A nanobody against a bacterial 3-keto-disaccharide hydrolase domain

The starting design is a nanobody that sits against a loop-rich face of its target, a bacterial 3-keto-disaccharide hydrolase domain-containing protein.

Target sequence: MSLFTRSAAVLMLATLAGCAGSGGGAPWTTLVDGNSGLDNFVRSGGEANWSSFDGALQANQGGKDPSYLVSKSSYKDFQMRVEFWSSDDANSGVFMRCQETARITDENCYEANIFDQRPDPTYATGAIVKVAAVAQPAPKAGGKWNTYEITAQGDRLVLVLNGQKTVDVRDSKLASGPFALQWGRGTIKFRKVQIRPL

Starting nanobody: DVQLVESGGGLVQPGGSLRLSCAASGFTISDYGSGWFRQAPGKEREFIGSIQGESGKIFYAVSEKGRFTISRDNSKNTLYLQMNSLRPEDTAVYYCAAWGFDPTPNDDPYWGQGTLVTVSS

Modelled complex:
């Protein structure tokens, strides 16, 4: 039962509890945890069959247009942890600092890619699409659980996939915005998504 | 009608050089990403490198050892692969490809027919 606060024009504002960011590191906010978290997102783009079951938020069917789960909050400087499973033919990704929510693109967001079979492998799994290439041959994510650890601090963007740093670049094009989880093709599952401000 | 046509393949001795051409028609090569791949008998297709559309930035596979150079002549709508210090293991069919035609992330590339390079004494 949620607490109702009746504050008449008085004075004392509710304090800034919850989001501590100084000193020893901010606490992590968990947005996806197993079967929970779908309600933390707004759907955007095409129609995919996003659902919560078997320990993950997942999708494996949709139309030609990609589908997105967009965070309700915006983030500027942050760390993320994303645990995902992808099929070999999956096309998915973690989109960050998006400038729009109704139209998600690899130009108005930074896209940490999940796409082993990308026709242009320059920006396959481990890359930030159109911003930071991944060393070739690119790592493969398909058929197993993987962890992305992502740092965005000012213009510095760092991707670590399964303990291997795949991107460490500076790009100042985008400064803040929500993040999004993509389904574009195949099967994608997200079992843990955590974020903390820096 | 988008088309890519490779040429310049042939027989060359080890240590030799070849320049492959990929003539594009039906689109402006500099508006899209493009690159070179090769496939040796019984092996999977292997990425050699790419050139990005408007920026012209070039990326090479890590296994590339500075022997191969990609260039693009926009006035001729043509992509090139200069191959130097050729070795027998470079024997393959060489393909060019272009991509980015469909704005969706599931865009399929267009491929040329391939040109055979044989490196043997």
């Amino acid at each position: 039962m949620s607490l109702f606060t009746r504050s008449a024009a008085v004075l004392m504002l509710a304090t800034l509890a919850g989001c501590a960011g100084s000193g020893g590191g901010a606490p992590w906010t968990t947005l996806v945890d197993g079967n929970s978290g779908l309600d933390n997102f707004v759907r955007s783009g095409g129609e995919a069959n996003w659902s919560s079951f078997d320990g993950a938020l997942q999708a494996n069917q949709g139309g030609k247009d990609p589908s997105y789960l967009v965070s309700k909050s915006s983030y500027k400087d942050f760390q993320m942890r994303v645990e995902f499973w992808s099929s070999d033919d999956a096309n998915s990704g973690v989109f960050m600092r998006c400038q729009e929510t109704a139209r998600i693109t690899d130009e108005n967001c930074y896209e940490a890619n999940i796409f082993d079979q990308r026709p242009d492998p320059t920006y396959a799994t481990g890359a930030i699409v159109k911003v930071a290439a991944v060393a070739q041959p690119a790592p493969k994510a398909g058929g197993k659980w993987n962890t992305y650890e992502i740092t965005a601090q000012g213009d510095r963007l760092v991707l670590v996939l399964n303990g291997q740093k795949t991107v460490d670049v500076r790009d100042s094009k985008l400064a803040s915005g929500p993040f999004a989880l993509q389904w574009g093709r195949g099967t994608i599952k997200f079992r843990k998504v955590q974020i903390r401000p820096l | 009608d988008v088309q890519l046509v490779e040429s310049g393949g042939g027989l060359v001795q080890p240590g030799g050089s070849l320049r492959l051409s990929c003539a594009a028609s039906g689109f402006t090569i500099s508006d899209y990403g493009s690159g070179w791949f090769r496939q040796a008998p019984g092996k999977e297709r292997e990425f050699i490198g790419s050139i990005q559309g408007e920026s012209g930035k070039i990326f090479y596979a890590v296994s590339e050892k500075g022997r191969f150079t990609i260039s693009r002549d926009n006035s001729k709508n043509t992509l090139y692969l200069q191959m130097n210090s050729l070795r027998p293991e470079d024997t393959a069919v060489y393909y060019c490809a272009a991509w980015g035609f469909d704005p969706t992330p599931n865009d399929d590339p267009y491929w040329g027919q391939g040109t055979l390079v044989t490196v043997s004494s």

Residues are numbered sequentially along each chain, without an antibody scheme. The binder's framework residues F37 and F47 rest on target P121, and its CDR2 loop meets target T122. Its CDR3 loop reaches from target P119 and D120 across to K64, N91 and G184. Nothing here is measured: the structures are modelled, and each effect comes from comparing how the model rates their interfaces.

What does W to R at position 99 do? This CDR3 tryptophan lies against target D120 and hydrogen-bonds to it.

Prediction: Binding is much weaker. The model cannot place the variant with confidence, which suggests that a charge complementary to D120 is no substitute for the broad ring.

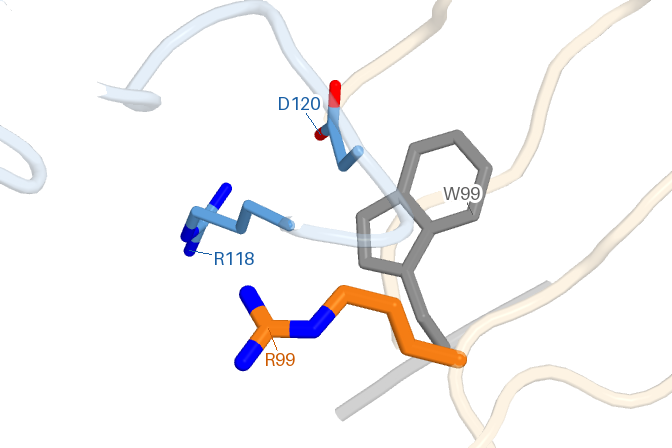
W to R at position 99 beside target R118 and D120, with the old side chain in gray, the new one in orange and target residues in blue. These views use one predicted model apiece and draw its polar contacts as dashes; the description keeps to bonds found in a majority of the models.

How about T to N at position 104, where the CDR3 threonine only grazes target K64 and D65?

Prediction: The effect is positive, and this variant becomes the running best. N104 hydrogen-bonds to the backbone of target K64, probably because its amide reaches farther than a hydroxyl. Nearby, binder N106 gains packing and a backbone hydrogen bond with target R185, while binder P105 leaves target P66.

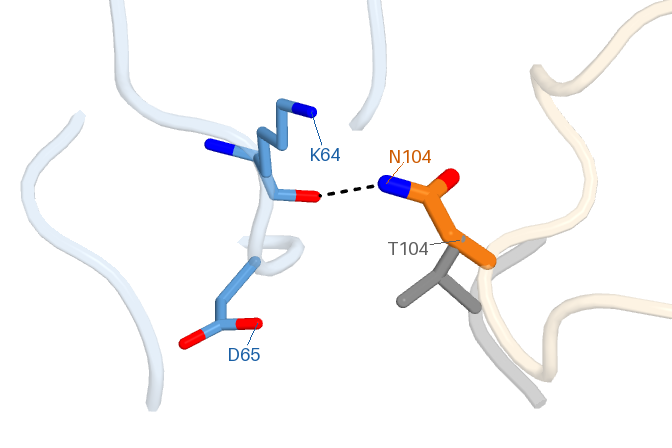
T to N at position 104, with target K64 and D65.

In the running best, Q52 of CDR2 hydrogen-bonds to target D120. What follows from Q to A at position 52?

Prediction: The variant is far less likely to bind, by the model, and has no reliable placement. A methyl group cannot donate a hydrogen bond, so losing the link to D120 is a plausible cause.

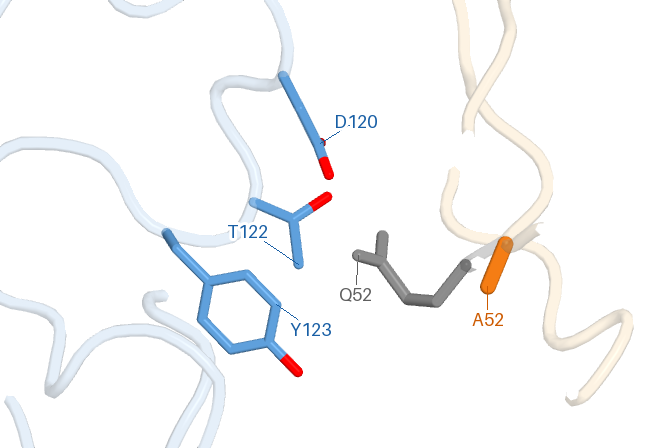
Q to A at position 52, with target D120, T122 and Y123.

P105 in CDR3 now just brushes target N91, F115 and P119. How does P to T at position 105 fare?

Prediction: Binding is weaker. T105 settles against target K64, but binder N104 loses its bond to that residue's backbone, apparently a poor trade.

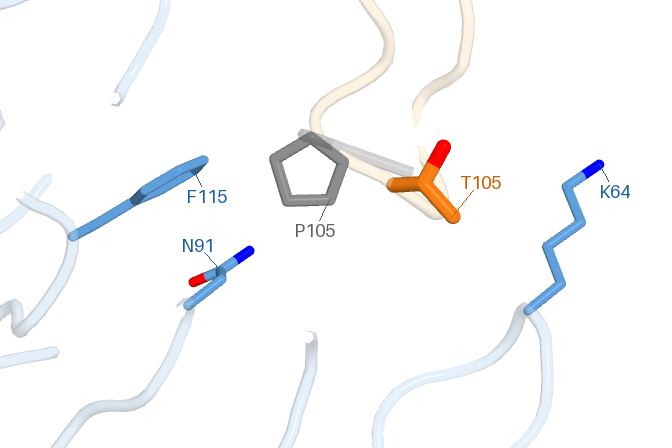
P to T at position 105, with target K64, N91 and F115.

What about S to M at position 34, a CDR1 site with no lasting target contact?

Prediction: This is a gain, and M34 joins N104 in the running best. Methionine makes no steady contact either, so the contacts do not explain the result. It may improve packing within the nanobody.

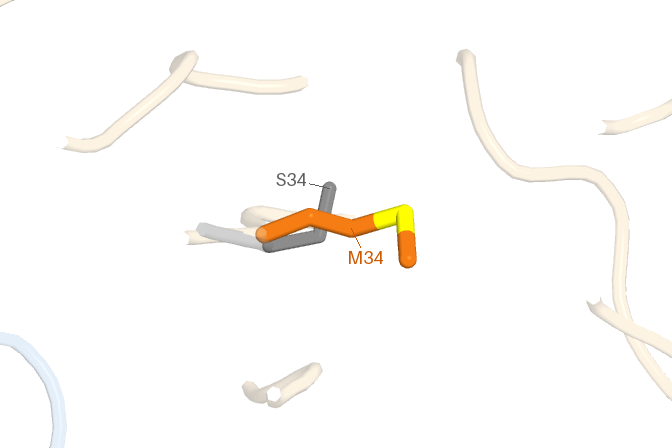
S to M at position 34, with no target residue near enough to draw.

The small S50 of CDR2 hydrogen-bonds to target T122. What comes of S to F at position 50?

Prediction: The loss is large, and the model finds no convincing arrangement of the pair. Phenylalanine lacks the hydroxyl and probably crowds the target loop.

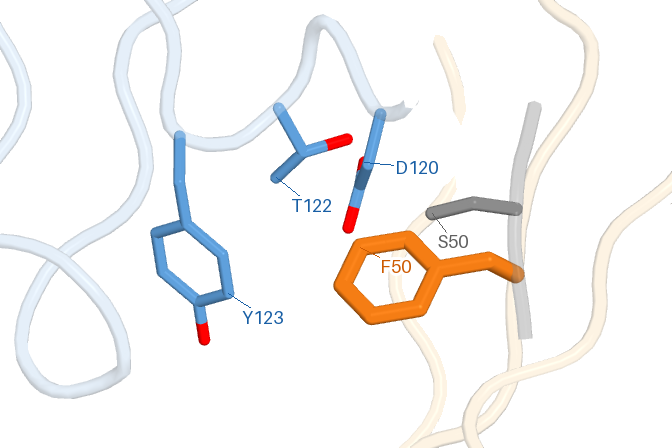
S to F at position 50, with target D120, T122 and Y123.

Binder W99 now rests on target P119 as well as D120, and retains its hydrogen bond. What does W to K at position 99 do?

Prediction: It strongly destabilizes the modelled complex. K99 holds no steady contact. Binder S50 and F101 pick up contacts at target D120, but binder Q52 loses its bond there, and binder V62 loses its backbone bond to target Q136. A flexible chain seems unable to organize this patch as the ring does.

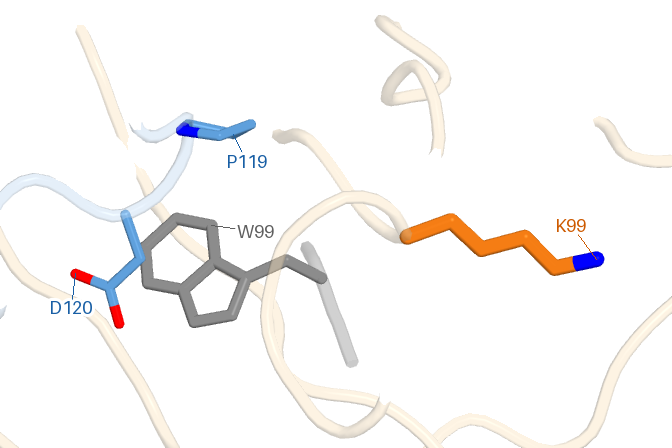
W to K at position 99, with target P119 and D120.

And W to I at position 99, which swaps the ring on target P119 and D120 for a branched hydrocarbon?

Prediction: Binding is far weaker. I99 touches target D120, but the nanobody shifts: its F37 moves from target P121 to P119, its F47 from target Q136 to D120, and its S50 replaces Q52 in bonding to D120. Hydrophobicity alone appears insufficient.

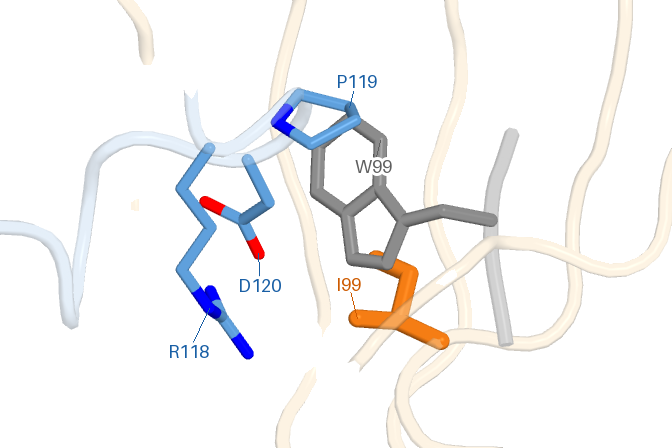
W to I at position 99, with target R118, P119 and D120.

N106 in CDR3 hydrogen-bonds to target N91 and the G184 backbone, and also engages target R185. What is the effect of N to T at position 106?

Prediction: The effect is strongly negative. T106 loses those contacts and merely skims target P119. Its short, branched side chain probably cannot bridge the partners that the amide does.

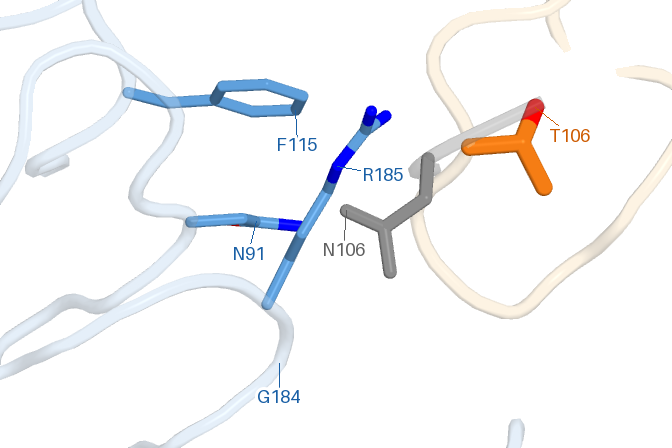
N to T at position 106, with target N91, F115, G184 and R185.

Binder N104 bonds to the backbone of target K64. What happens with N to Y at position 104?

Prediction: The model makes this variant less likely to bind. Y104 lies against target P66, N91, Q182 and G184 and hydrogen-bonds to N91 and Q182. These contacts apparently fail to offset losing the K64 bond or accommodating a bulky ring.

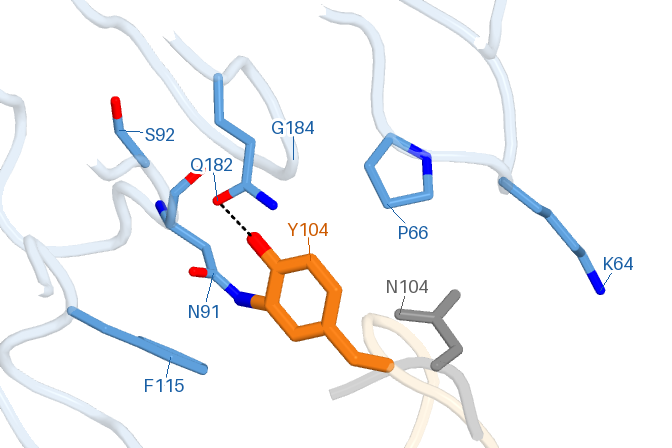
N to Y at position 104, with target residues including K64, P66, N91, Q182 and G184.

With N104 and M34 in the binder, how does W to R at position 99 compare? The tryptophan still covers target P119 and D120.

Prediction: The loss is again large, with no trustworthy binding geometry. The substitutions carried forward do not seem to make the ring dispensable.

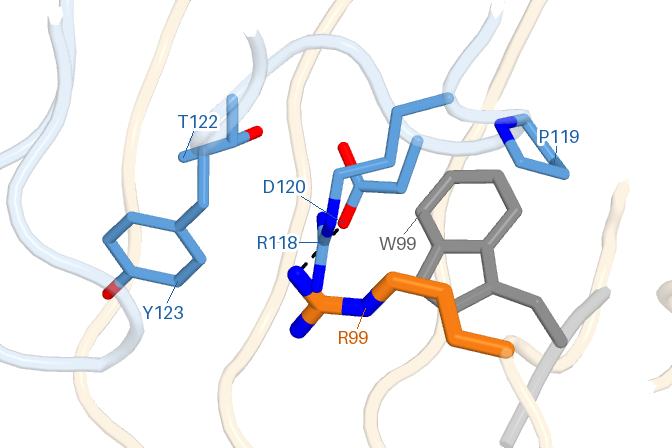
W to R at position 99, with target R118, P119, D120, T122 and Y123.

What does P to E at position 105 bring, where the proline only lightly touches target N91, F115 and P119?

Prediction: Binding is stronger, and E105 enters the running best. It forms a salt bridge with target R118, which likely outweighs sitting near the negative charge of target D106. Binder N104 adds packing on target P66 and a backbone hydrogen bond to N91, though binder V62 loses its bond to target Q136.

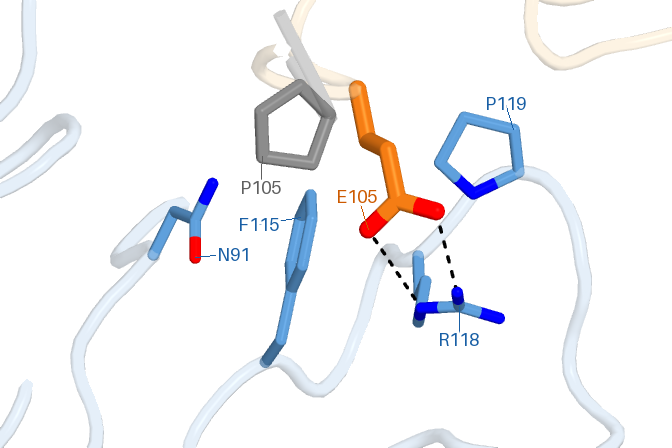
P to E at position 105, with target N91, F115, R118 and P119.

Binder W99 keeps its packing on target P119 and D120 and its bond to D120. What about W to V at position 99?

Prediction: The complex is greatly destabilized, and the model is unsure where the nanobody sits. Valine offers little surface and no side-chain donor, and both shortfalls may matter.

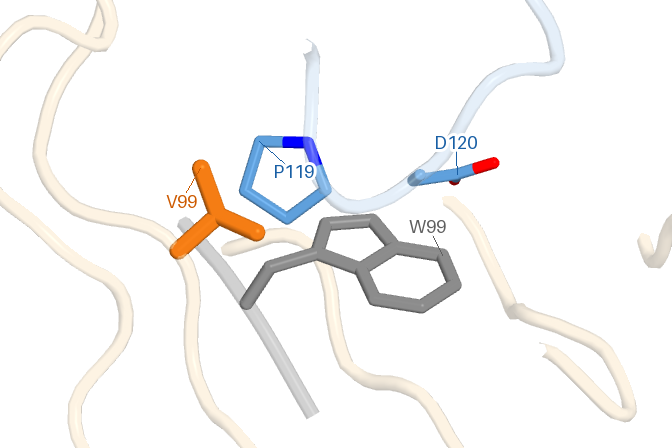
W to V at position 99, with target P119 and D120.

E54 in CDR2 lies near target E107, another negative charge. What does E to D at position 54 do?

Prediction: Binding is essentially unchanged, and the running best keeps E54. The shorter aspartate has no persistent target contact, which suggests that the repulsion costs little.

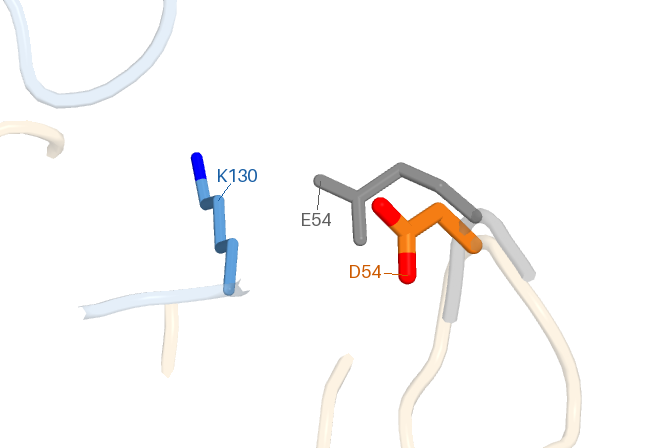
E to D at position 54, with target K130.

How does N to S at position 106 fare, replacing the asparagine that engages target N91, G184 and R185?

Prediction: The effect is negative. S106 makes only glancing contact with target R185, and binder N104 loses its backbone bond to target N91. Serine is polar but probably too short to sustain the network.

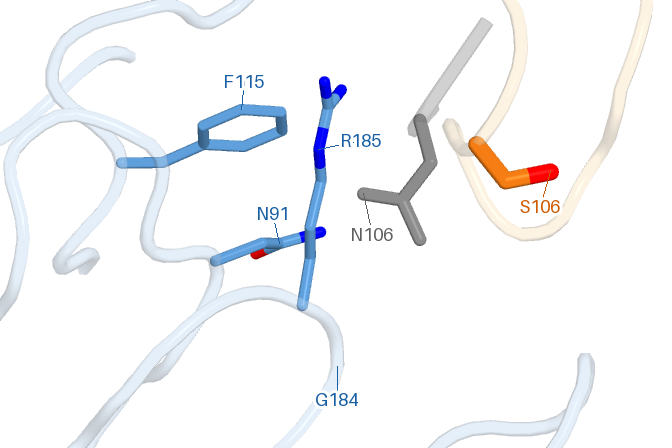
N to S at position 106, with target N91, F115, G184 and R185.

F59 in CDR2 leans on target T122 and A133. What follows from F to N at position 59?

Prediction: Binding is much weaker. N59 retains only the T122 contact. Binder Q52 and W99 both lose their hydrogen bonds to target D120, while binder S50 gains one. The phenyl ring may help hold its neighbours in register.

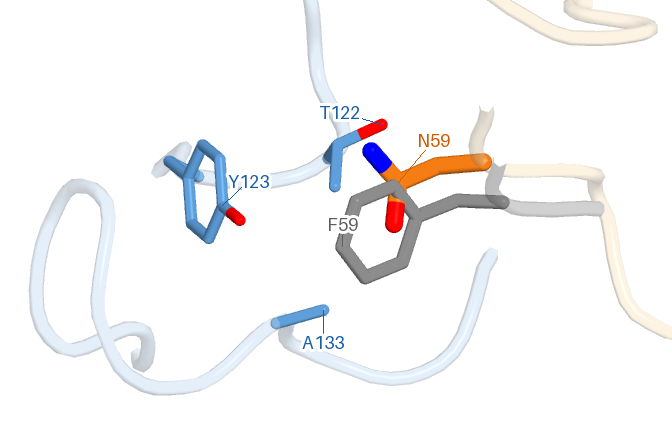
F to N at position 59, with target T122, Y123 and A133.

What about N to R at position 106, putting a long, charged side chain where asparagine meets target N91, G184 and R185?

Prediction: This is a loss. R106 hydrogen-bonds to the backbones of target G63, K64 and G184, and binder N104 and E105 gain contacts with target D65 and F115, respectively. However, positions 104 and 106 both give up their bonds to target N91, and the R185 contacts go too, which probably costs more.

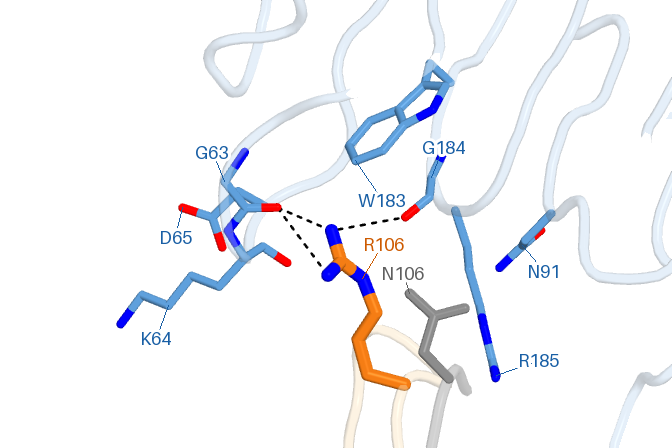
N to R at position 106, with target residues including G63, K64, N91, G184 and R185.

The best design overall combines S to M at position 34, T to N at position 104 and P to E at position 105. Its predicted binding is far stronger than the start's, and its interface is modelled with confidence.

Final nanobody: DVQLVESGGGLVQPGGSLRLSCAASGFTISDYGMGWFRQAPGKEREFIGSIQGESGKIFYAVSEKGRFTISRDNSKNTLYLQMNSLRPEDTAVYYCAAWGFDPNENDDPYWGQGTLVTVSS

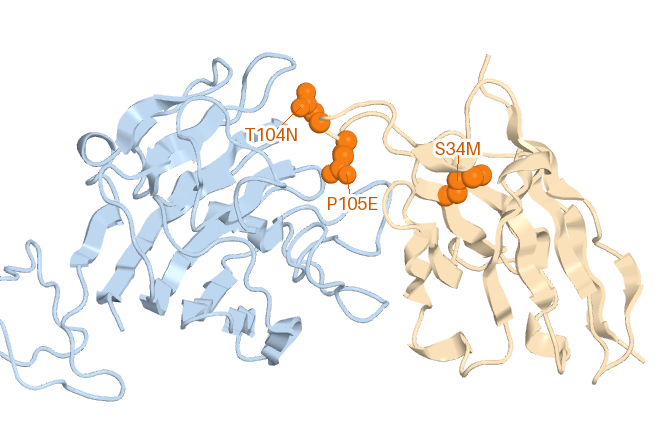
The final complex, with the target in pale blue, the binder in pale orange and the side chains that differ from the start as orange spheres.

The predictions favor a binder that grips the target's P119 to T122 loop with aromatic rings and well-placed hydrogen bonds. That means tryptophan at binder position 99, phenylalanine at 59, glutamine at 52 and a small serine at 50. Framework F37 and F47 also cover this loop, though no variant tests them. Along CDR3, the model prefers asparagines at 104 and 106 for the target's K64, N91, G184 and R185 patch, and glutamate at 105 to pair with target R118. Methionine at 34 is favored without steady target contact, while position 54 accepts either acid.

The predictions argue against cationic or smaller aliphatic residues at 99, bulky rings at 50 or 104, threonine at 105, trimming 52 or 59, and replacing the amide at 106. On this surface, new contacts count for little in the model when they displace the hydrogen bonds already made to target K64, N91 and D120.